# Substitutions in a nanobody against translation initiation factor IF-3

The target was translation initiation factor IF-3 from endosymbiont GvMRE of Glomus versiforme.

Target sequence: MAKLNNKKKPSSLYLINEQIPFVEVLLVGNSTGQENGIISKEKALKKAQEQRKDLVCFRLPDPSKETLAVCKIIDYQKYLYELKKKPKTQKNVLKKIELTYRIGEKDEKTKIEKIKKWLENNHQVKVSLKMVGREREHKDLVLEKCKNIIANLQLQSKEIKLQGKIKLQGKIYNFLLQKVSKNTNIYANNQPVS

Starting nanobody, numbered sequentially along the chain: QVQLQESGGGLVQAGSSLRLACAATGSISNLYSMGWYRQAPGKQRGMVAIIYSNGITGYADSVKGRFTISRDNAKNTVYLQMNSLKPEDTATYYCHALKVRFLEGGFLAAAYWGQGTQVTVSS

Predicted starting complex, target first:
Amino acid sequence: MAKLNNKKKPSSLYLINEQIPFVEVLLVGNSTGQENGIISKEKALKKAQEQRKDLVCFRLPDPSKETLAVCKIIDYQKYLYELKKKPKTQKNVLKKIELTYRIGEKDEKTKIEKIKKWLENNHQVKVSLKMVGREREHKDLVLEKCKNIIANLQLQSKEIKLQGKIKLQGKIYNFLLQKVSKNTNIYANNQPVS
Amino acid sequence: QVQLQESGGGLVQAGSSLRLACAATGSISNLYSMGWYRQAPGKQRGMVAIIYSNGITGYADSVKGRFTISRDNAKNTVYLQMNSLKPEDTATYYCHALKVRFLEGGFLAAAYWGQGTQVTVSS
């Protein structure tokens, strides 16, 4: 129980070094030529210590598929530092922004840039285009403006997708945008599909 | 907030049996695995047996065929039946639980340990 000095439960603790409870692990490298293969946890930990790095578990074993825990030898403090540089509030938070049909060109550009930044940070963005006055008589023109905003964003980044359809609720057109990226982050092989 | 309480240790003669129990309390509905580890003086703590949430088990080679891990979900208790005990089995036995939260692209895990129970096997 060497690591129970902490009085509070660890809520975001990764399995590292001695904390890894598995007898054997699949050790993977970060580059071509790095040692990959099935190795005892003890030997993998010695290798990490020789490099003055840490053994870090990135994937839990799935006994039903006879998979092993997947580990890498990395500098754990550097890894945590790189994670902290990503905004911690970037779990698909829904951001909301409102425009009017006759928004000025400068103000529209400002809001479009804000939408782009939110999408780049993996937020969903709900865009609301509010009709004022006689604009409600020209819903087809306002709908076309929504479509043009979406198309312009997609020209700049093919990864931006409209989720569902543009919906009219009262005097407001709403649409939801999300960036669908090729995931290069560490994955969990046991992630549930909802 | 997982608390583990071991029981069932003691002093026995070689060839005897013991049954260890580990009762889990607290936030235990989503445990990924529970298991038993042991540590003899001067040696590193090593896995003895593990049981996953789906019921699949695993054993260290040194105890296969002699030890059996099982779980009673109604009592939230994991047992280690130790048969044909040898002096080499003498150690402090620790219950272990792993709680996991799966995330997009990864997981977070927390390991919980019991206080340990002594098993001594005399010649």

All structures and binding outcomes here were computed by a model, and none was measured experimentally.

## Trial 1: Positions 104, 105 and 109

The first trial changed glutamate 104 to glutamine, glycine 105 to valine and alanine 109 to leucine in the binder's CDR3 loop. Predicted affinity was lower. Neither design could be placed reliably on the target, so contacts offered no explanation. The starting sequence remained the incumbent, the best design so far.

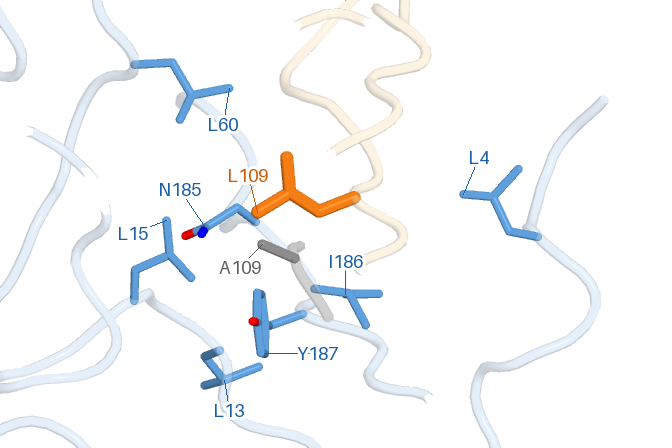
Alanine 109 to leucine, with the old side chain in gray, the new one in orange and target residues, including Leu13, Leu15 and Leu60, in blue. These views use one predicted model apiece and draw its polar contacts as dashes; the text goes by what most predictions agree on, which may be fewer bonds.

## Trial 2: Position 109

Changing alanine 109 to serine alone gave a large predicted gain. The nanobody now adopted a well-defined pose, in which Ser109 made a backbone-to-backbone hydrogen bond with target Ser12, hydrogen-bonded to the backbone of target Tyr14 and rested against target Leu15.

Serine adds a hydroxyl with little bulk, which probably suited a position so close to the target's main chain. This design became the incumbent.

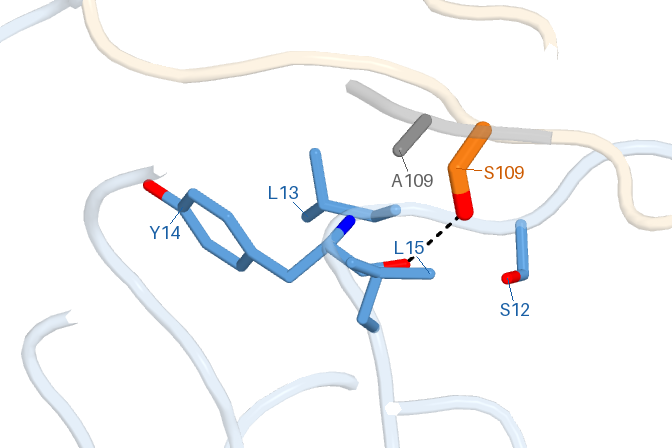
Alanine 109 to serine, beside target Ser12, Leu13, Tyr14 and Leu15.

## Trial 3: Position 56

In CDR2, isoleucine 56 to valine was predicted to be damaging. Isoleucine had touched target Pro63 and Ser64, whereas valine, one carbon smaller, reached only Pro63, and the pose shifted. The shorter reach may have loosened the fit against this target loop. The incumbent was retained.

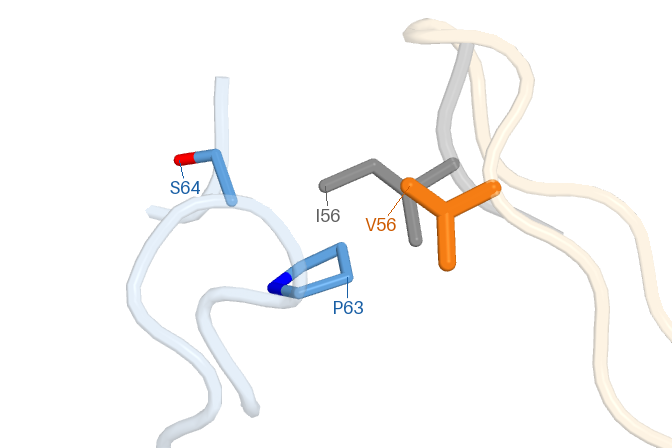
Isoleucine 56 to valine, near target Pro63 and Ser64.

## Trial 4: Position 100

With valine 100 changed to isoleucine in CDR3, the nanobody was predicted to bind more tightly. Both side chains lay against target Leu60, and the extra carbon plausibly filled that hydrophobic contact better. Binder Phe107 also gained contact with target Arg59. Ile100 joined Ser109 in the incumbent.

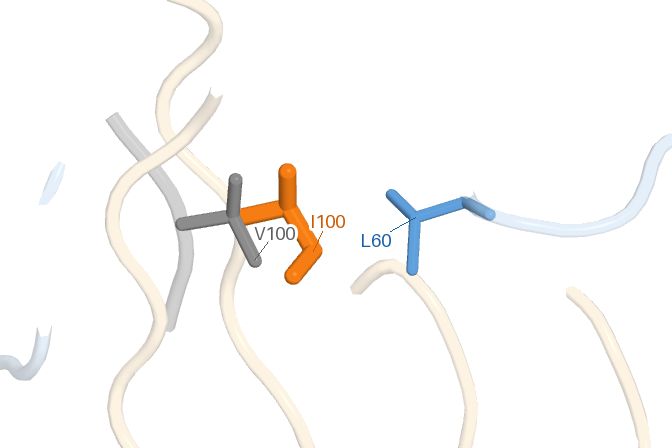
Valine 100 to isoleucine, beside target Leu60.

## Trial 5: Position 102

Phenylalanine 102 to tyrosine, also in CDR3, was predicted to be tolerated, with no clear change. Either ring leaned on target Leu60, and the added hydroxyl found no evident partner on the target. The incumbent kept Phe102.

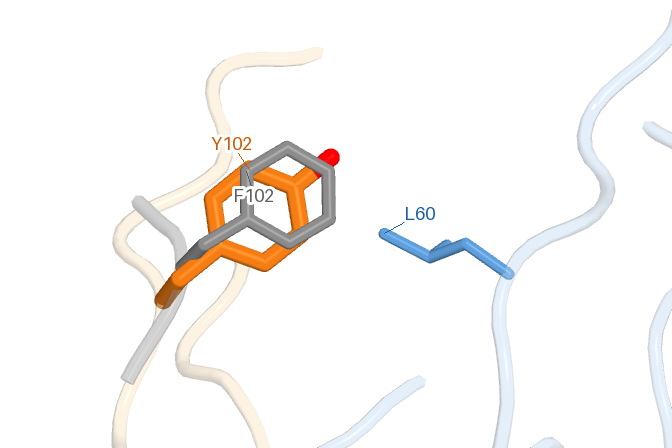
Phenylalanine 102 to tyrosine, beside target Leu60.

## Trial 6: Position 59

Changing tyrosine 59 to aspartate in CDR2 left predicted affinity about level. Both residues only grazed target Val23, which may be why trading a large ring for a small charged group mattered so little. The substitution was not kept.

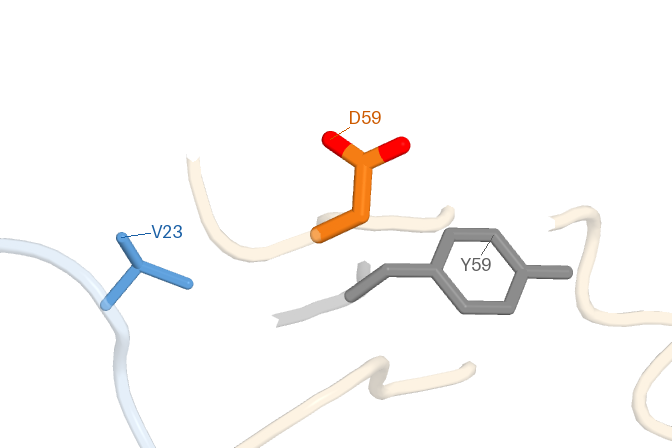
Tyrosine 59 to aspartate, near target Val23.

## Trial 7: Positions 56, 110 and 111

This trial combined isoleucine 56 to valine in CDR2 with alanine 110 to serine and alanine 111 to isoleucine in CDR3. The combination was predicted to be advantageous.

Binder Ala111 had made no consistent target contact, but isoleucine reached target Leu15 and Gln19. Ser110 only brushed target Ser11, where alanine had sat more snugly, and Val56 again lost target Ser64. In the binder's framework, Tyr37 gained a hydrogen bond to the backbone of target Glu18.

The added hydrophobic surface of Ile111 was a plausible contributor, especially as Val56 alone had been a predicted loss, but the individual effects could not be separated. All three substitutions entered the incumbent.

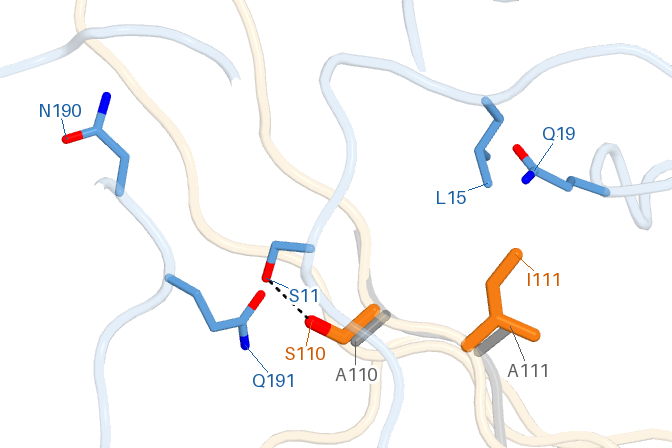
Alanine 111 to isoleucine and alanine 110 to serine, with target residues including Ser11, Leu15 and Gln19.

## Trial 8: Positions 32, 96 and 107

Tyrosine 32 to leucine in CDR1 came with histidine 96 to tyrosine and phenylalanine 107 to arginine in CDR3. The variant was far inferior by the score and had no reliable pose.

In the incumbent, Tyr32 touched target Phe22 and Leu60 and hydrogen-bonded to the backbone of target Pro61, while His96 met target Pro21. Binder Phe107 nestled among target Tyr14, Leu15 and Cys57 through Leu60. A charged arginine probably suited that largely nonpolar site poorly, although any of the three substitutions could have contributed. None was kept.

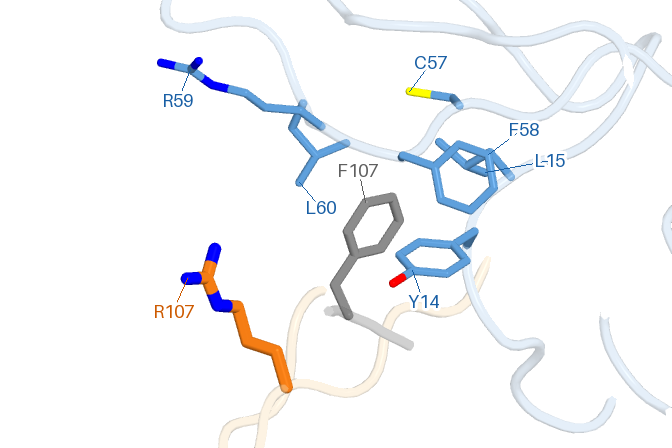
Phenylalanine 107 to arginine, overlaid on the incumbent's pose, with target Tyr14, Leu15 and Cys57 through Leu60.

## Trial 9: Positions 101, 108 and 109

Within CDR3, arginine 101 to histidine, leucine 108 to isoleucine and serine 109 to leucine together brought a large predicted loss. The nanobody's placement became uncertain.

Binder Arg101 had lacked a steady target contact, and Leu108 had rested on target Leu13. Leucine at 109 removed the hydroxyl and added bulk beside the target backbone, making it a reasonable but unproven suspect. The incumbent stood.

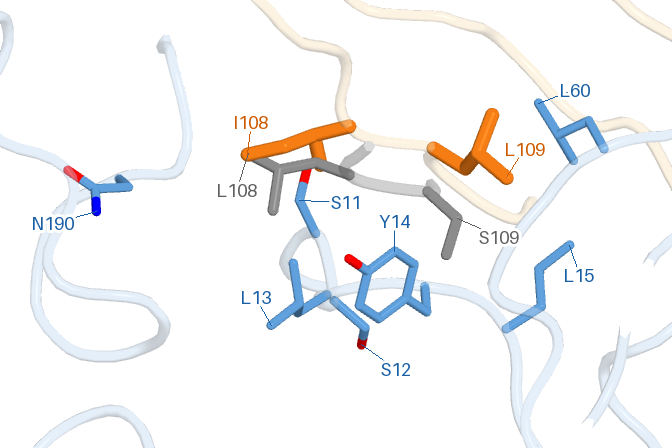
Serine 109 to leucine and leucine 108 to isoleucine, overlaid on the incumbent's pose, with target residues including Ser11 through Leu15.

## Trial 10: Position 107

Phenylalanine 107 to tyrosine was about equal to the incumbent by the score. Tyrosine preserved the backbone pairing with target Tyr14 and most ring contacts, and added hydrogen bonds to the backbones of target Leu15 and Cys57. However, contact with target Arg59 disappeared, as did the bond from binder Ser109 to target Tyr14. These changes may have cancelled out, and Phe107 stayed.

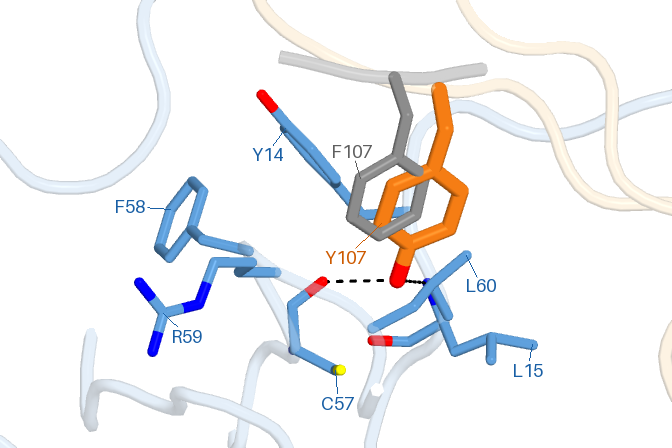
Phenylalanine 107 to tyrosine, among target Tyr14, Leu15 and Cys57 through Leu60.

## Trial 11: Position 107

With phenylalanine 107 changed to tryptophan, the nanobody was predicted to bind much more weakly. Tryptophan still touched target Phe58, Arg59 and Leu60, but lost Tyr14, Leu15 and Cys57, along with the backbone pairing. Binder Gly105 and Ser109 also lost their hydrogen bonds to target Tyr14, and binder Leu108 left target Leu13.

The larger ring seemingly pried CDR3 away from this target loop, and a new contact between binder Leu98 and target Phe22 did not compensate. The incumbent was unchanged.

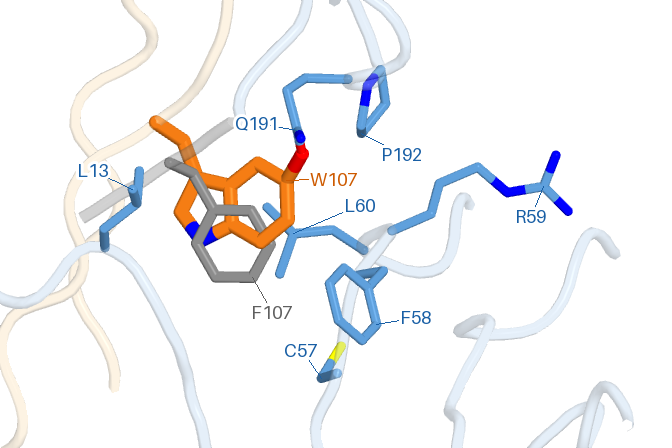
Phenylalanine 107 to tryptophan, with target residues including Leu13 and Cys57 through Leu60.

## Trial 12: Positions 52, 58 and 109

Tyrosine 52 to tryptophan and glycine 58 to arginine in CDR2 accompanied serine 109 to leucine in CDR3. Predicted affinity was far lower, and no dependable pose emerged.

Binder Tyr52 had fitted against target Phe22, Pro61 and Pro63, while Gly58 had skimmed target Val23. All three substitutions added bulk, so crowding was possible at several places. Every variant carrying Leu109 had been a predicted loss, but none tested it alone. This one was also dropped.

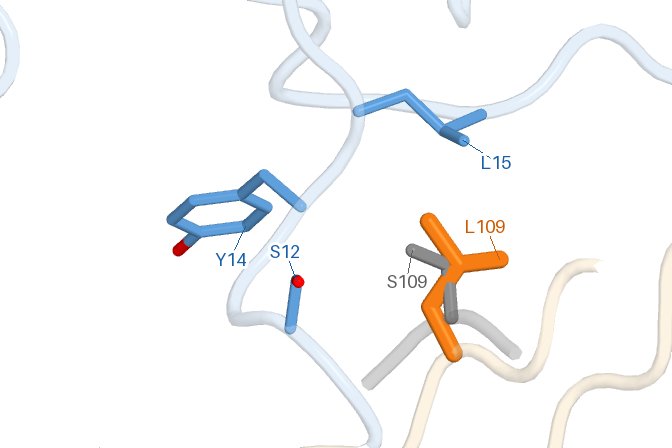
Serine 109 to leucine, overlaid on the incumbent's pose, with target Ser12, Tyr14 and Leu15.

## Trial 13: Position 27

Serine 27 to leucine in CDR1 was inferior by the score. The pose shifted, but neither residue made steady contact with the target, so the contacts left the result unexplained. Ser27 was retained.

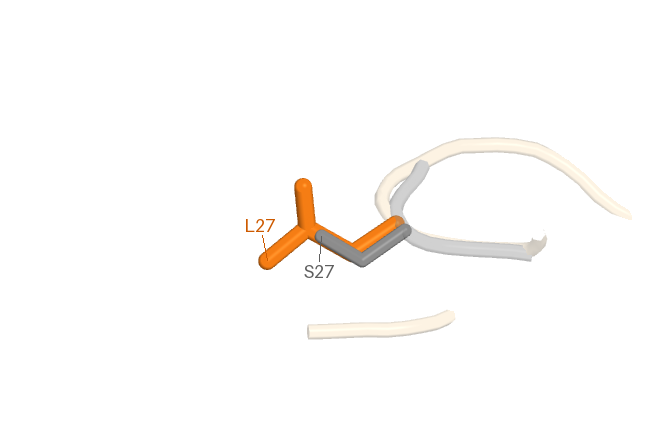
Serine 27 to leucine, with the incumbent overlaid on the new pose and no target residue close enough to draw.

## Trial 14: Position 54

In CDR2, asparagine 54 to serine was predicted to be severely damaging. Asparagine had lightly touched target Pro63 and Ser64, and serine brushed only Pro63. The pose also shifted: binder Gly105 and Phe107 lost their hydrogen bonds to target Tyr14, and Phe107 no longer lay against it. Gly105 instead paired with the backbone of target Asn189, and binder Leu98 met target Phe22.

The weakened hold on Tyr14 may explain the predicted loss, though the slight local contacts did not explain the movement. The incumbent kept Asn54.

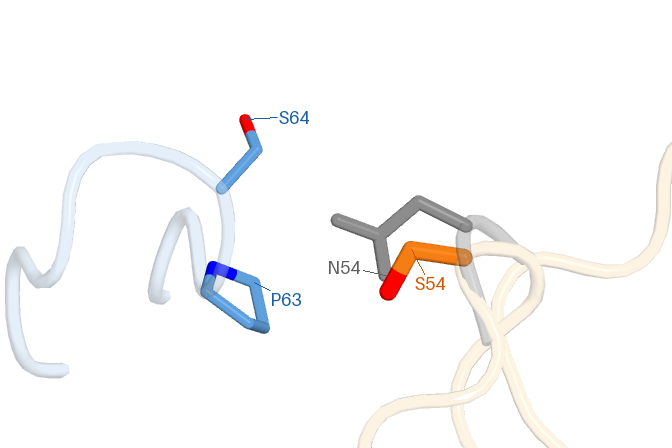
Asparagine 54 to serine, near target Pro63 and Ser64.

## Trial 15: Position 100

Changing isoleucine 100 to tyrosine in CDR3 produced a large predicted loss. Isoleucine had sat against target Leu60, whereas the tyrosine variant could not be placed with confidence. The site apparently had room for a little more than valine, but not for a long, polar-tipped ring. Ile100 remained.

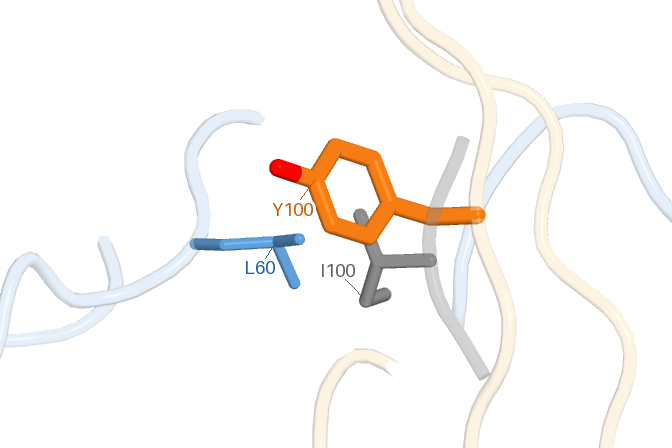
Isoleucine 100 to tyrosine, with target Leu60.

## What this target wants from a binder

The best design was the incumbent from trial 7, carrying Val56, Ile100, Ser109, Ser110 and Ile111. It had a confidently modelled interface and far higher predicted affinity than the start.

Final sequence: QVQLQESGGGLVQAGSSLRLACAATGSISNLYSMGWYRQAPGKQRGMVAIIYSNGVTGYADSVKGRFTISRDNAKNTVYLQMNSLKPEDTATYYCHALKIRFLEGGFLSSIYWGQGTQVTVSS

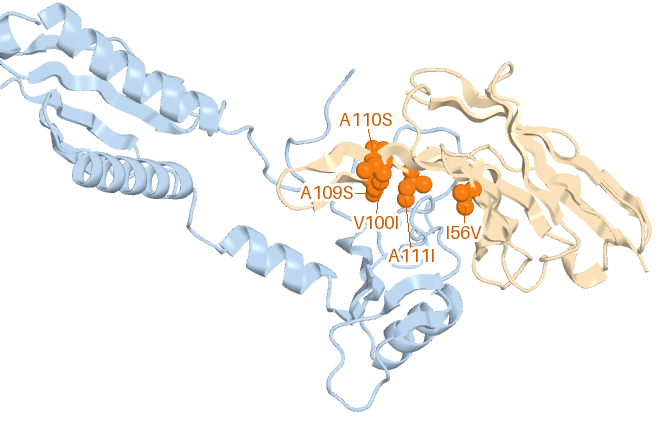
The final complex, with the target in pale blue, the binder in pale orange and side chains that differ from the start as orange spheres.

The predictions favored a CDR3 that hydrogen-bonded along the target loop from Ser12 to Leu15, with a small, hydroxyl-bearing serine at binder position 109. They also favored phenylalanine or tyrosine at 107, bridging that loop and target Cys57 through Leu60. Against target Leu60, isoleucine did best at binder position 100, and either phenylalanine or tyrosine served at 102. Binder Ile111 extended the contact to target Leu15 and Gln19, although it was tested only in combination.

Outside CDR3, binder Tyr32 and Tyr52 supplied aromatic contacts around target Phe22, while framework Tyr37, Met47 and Ile50 surrounded target Pro21. None of these was varied alone.

The predictions argued against tryptophan at 107 and tyrosine at 100 and, less certainly, against arginine at 107 and leucine at 109. They also favored keeping binder Asn54 and Ser27, where substitutions shifted the pose despite little or no direct contact with the target.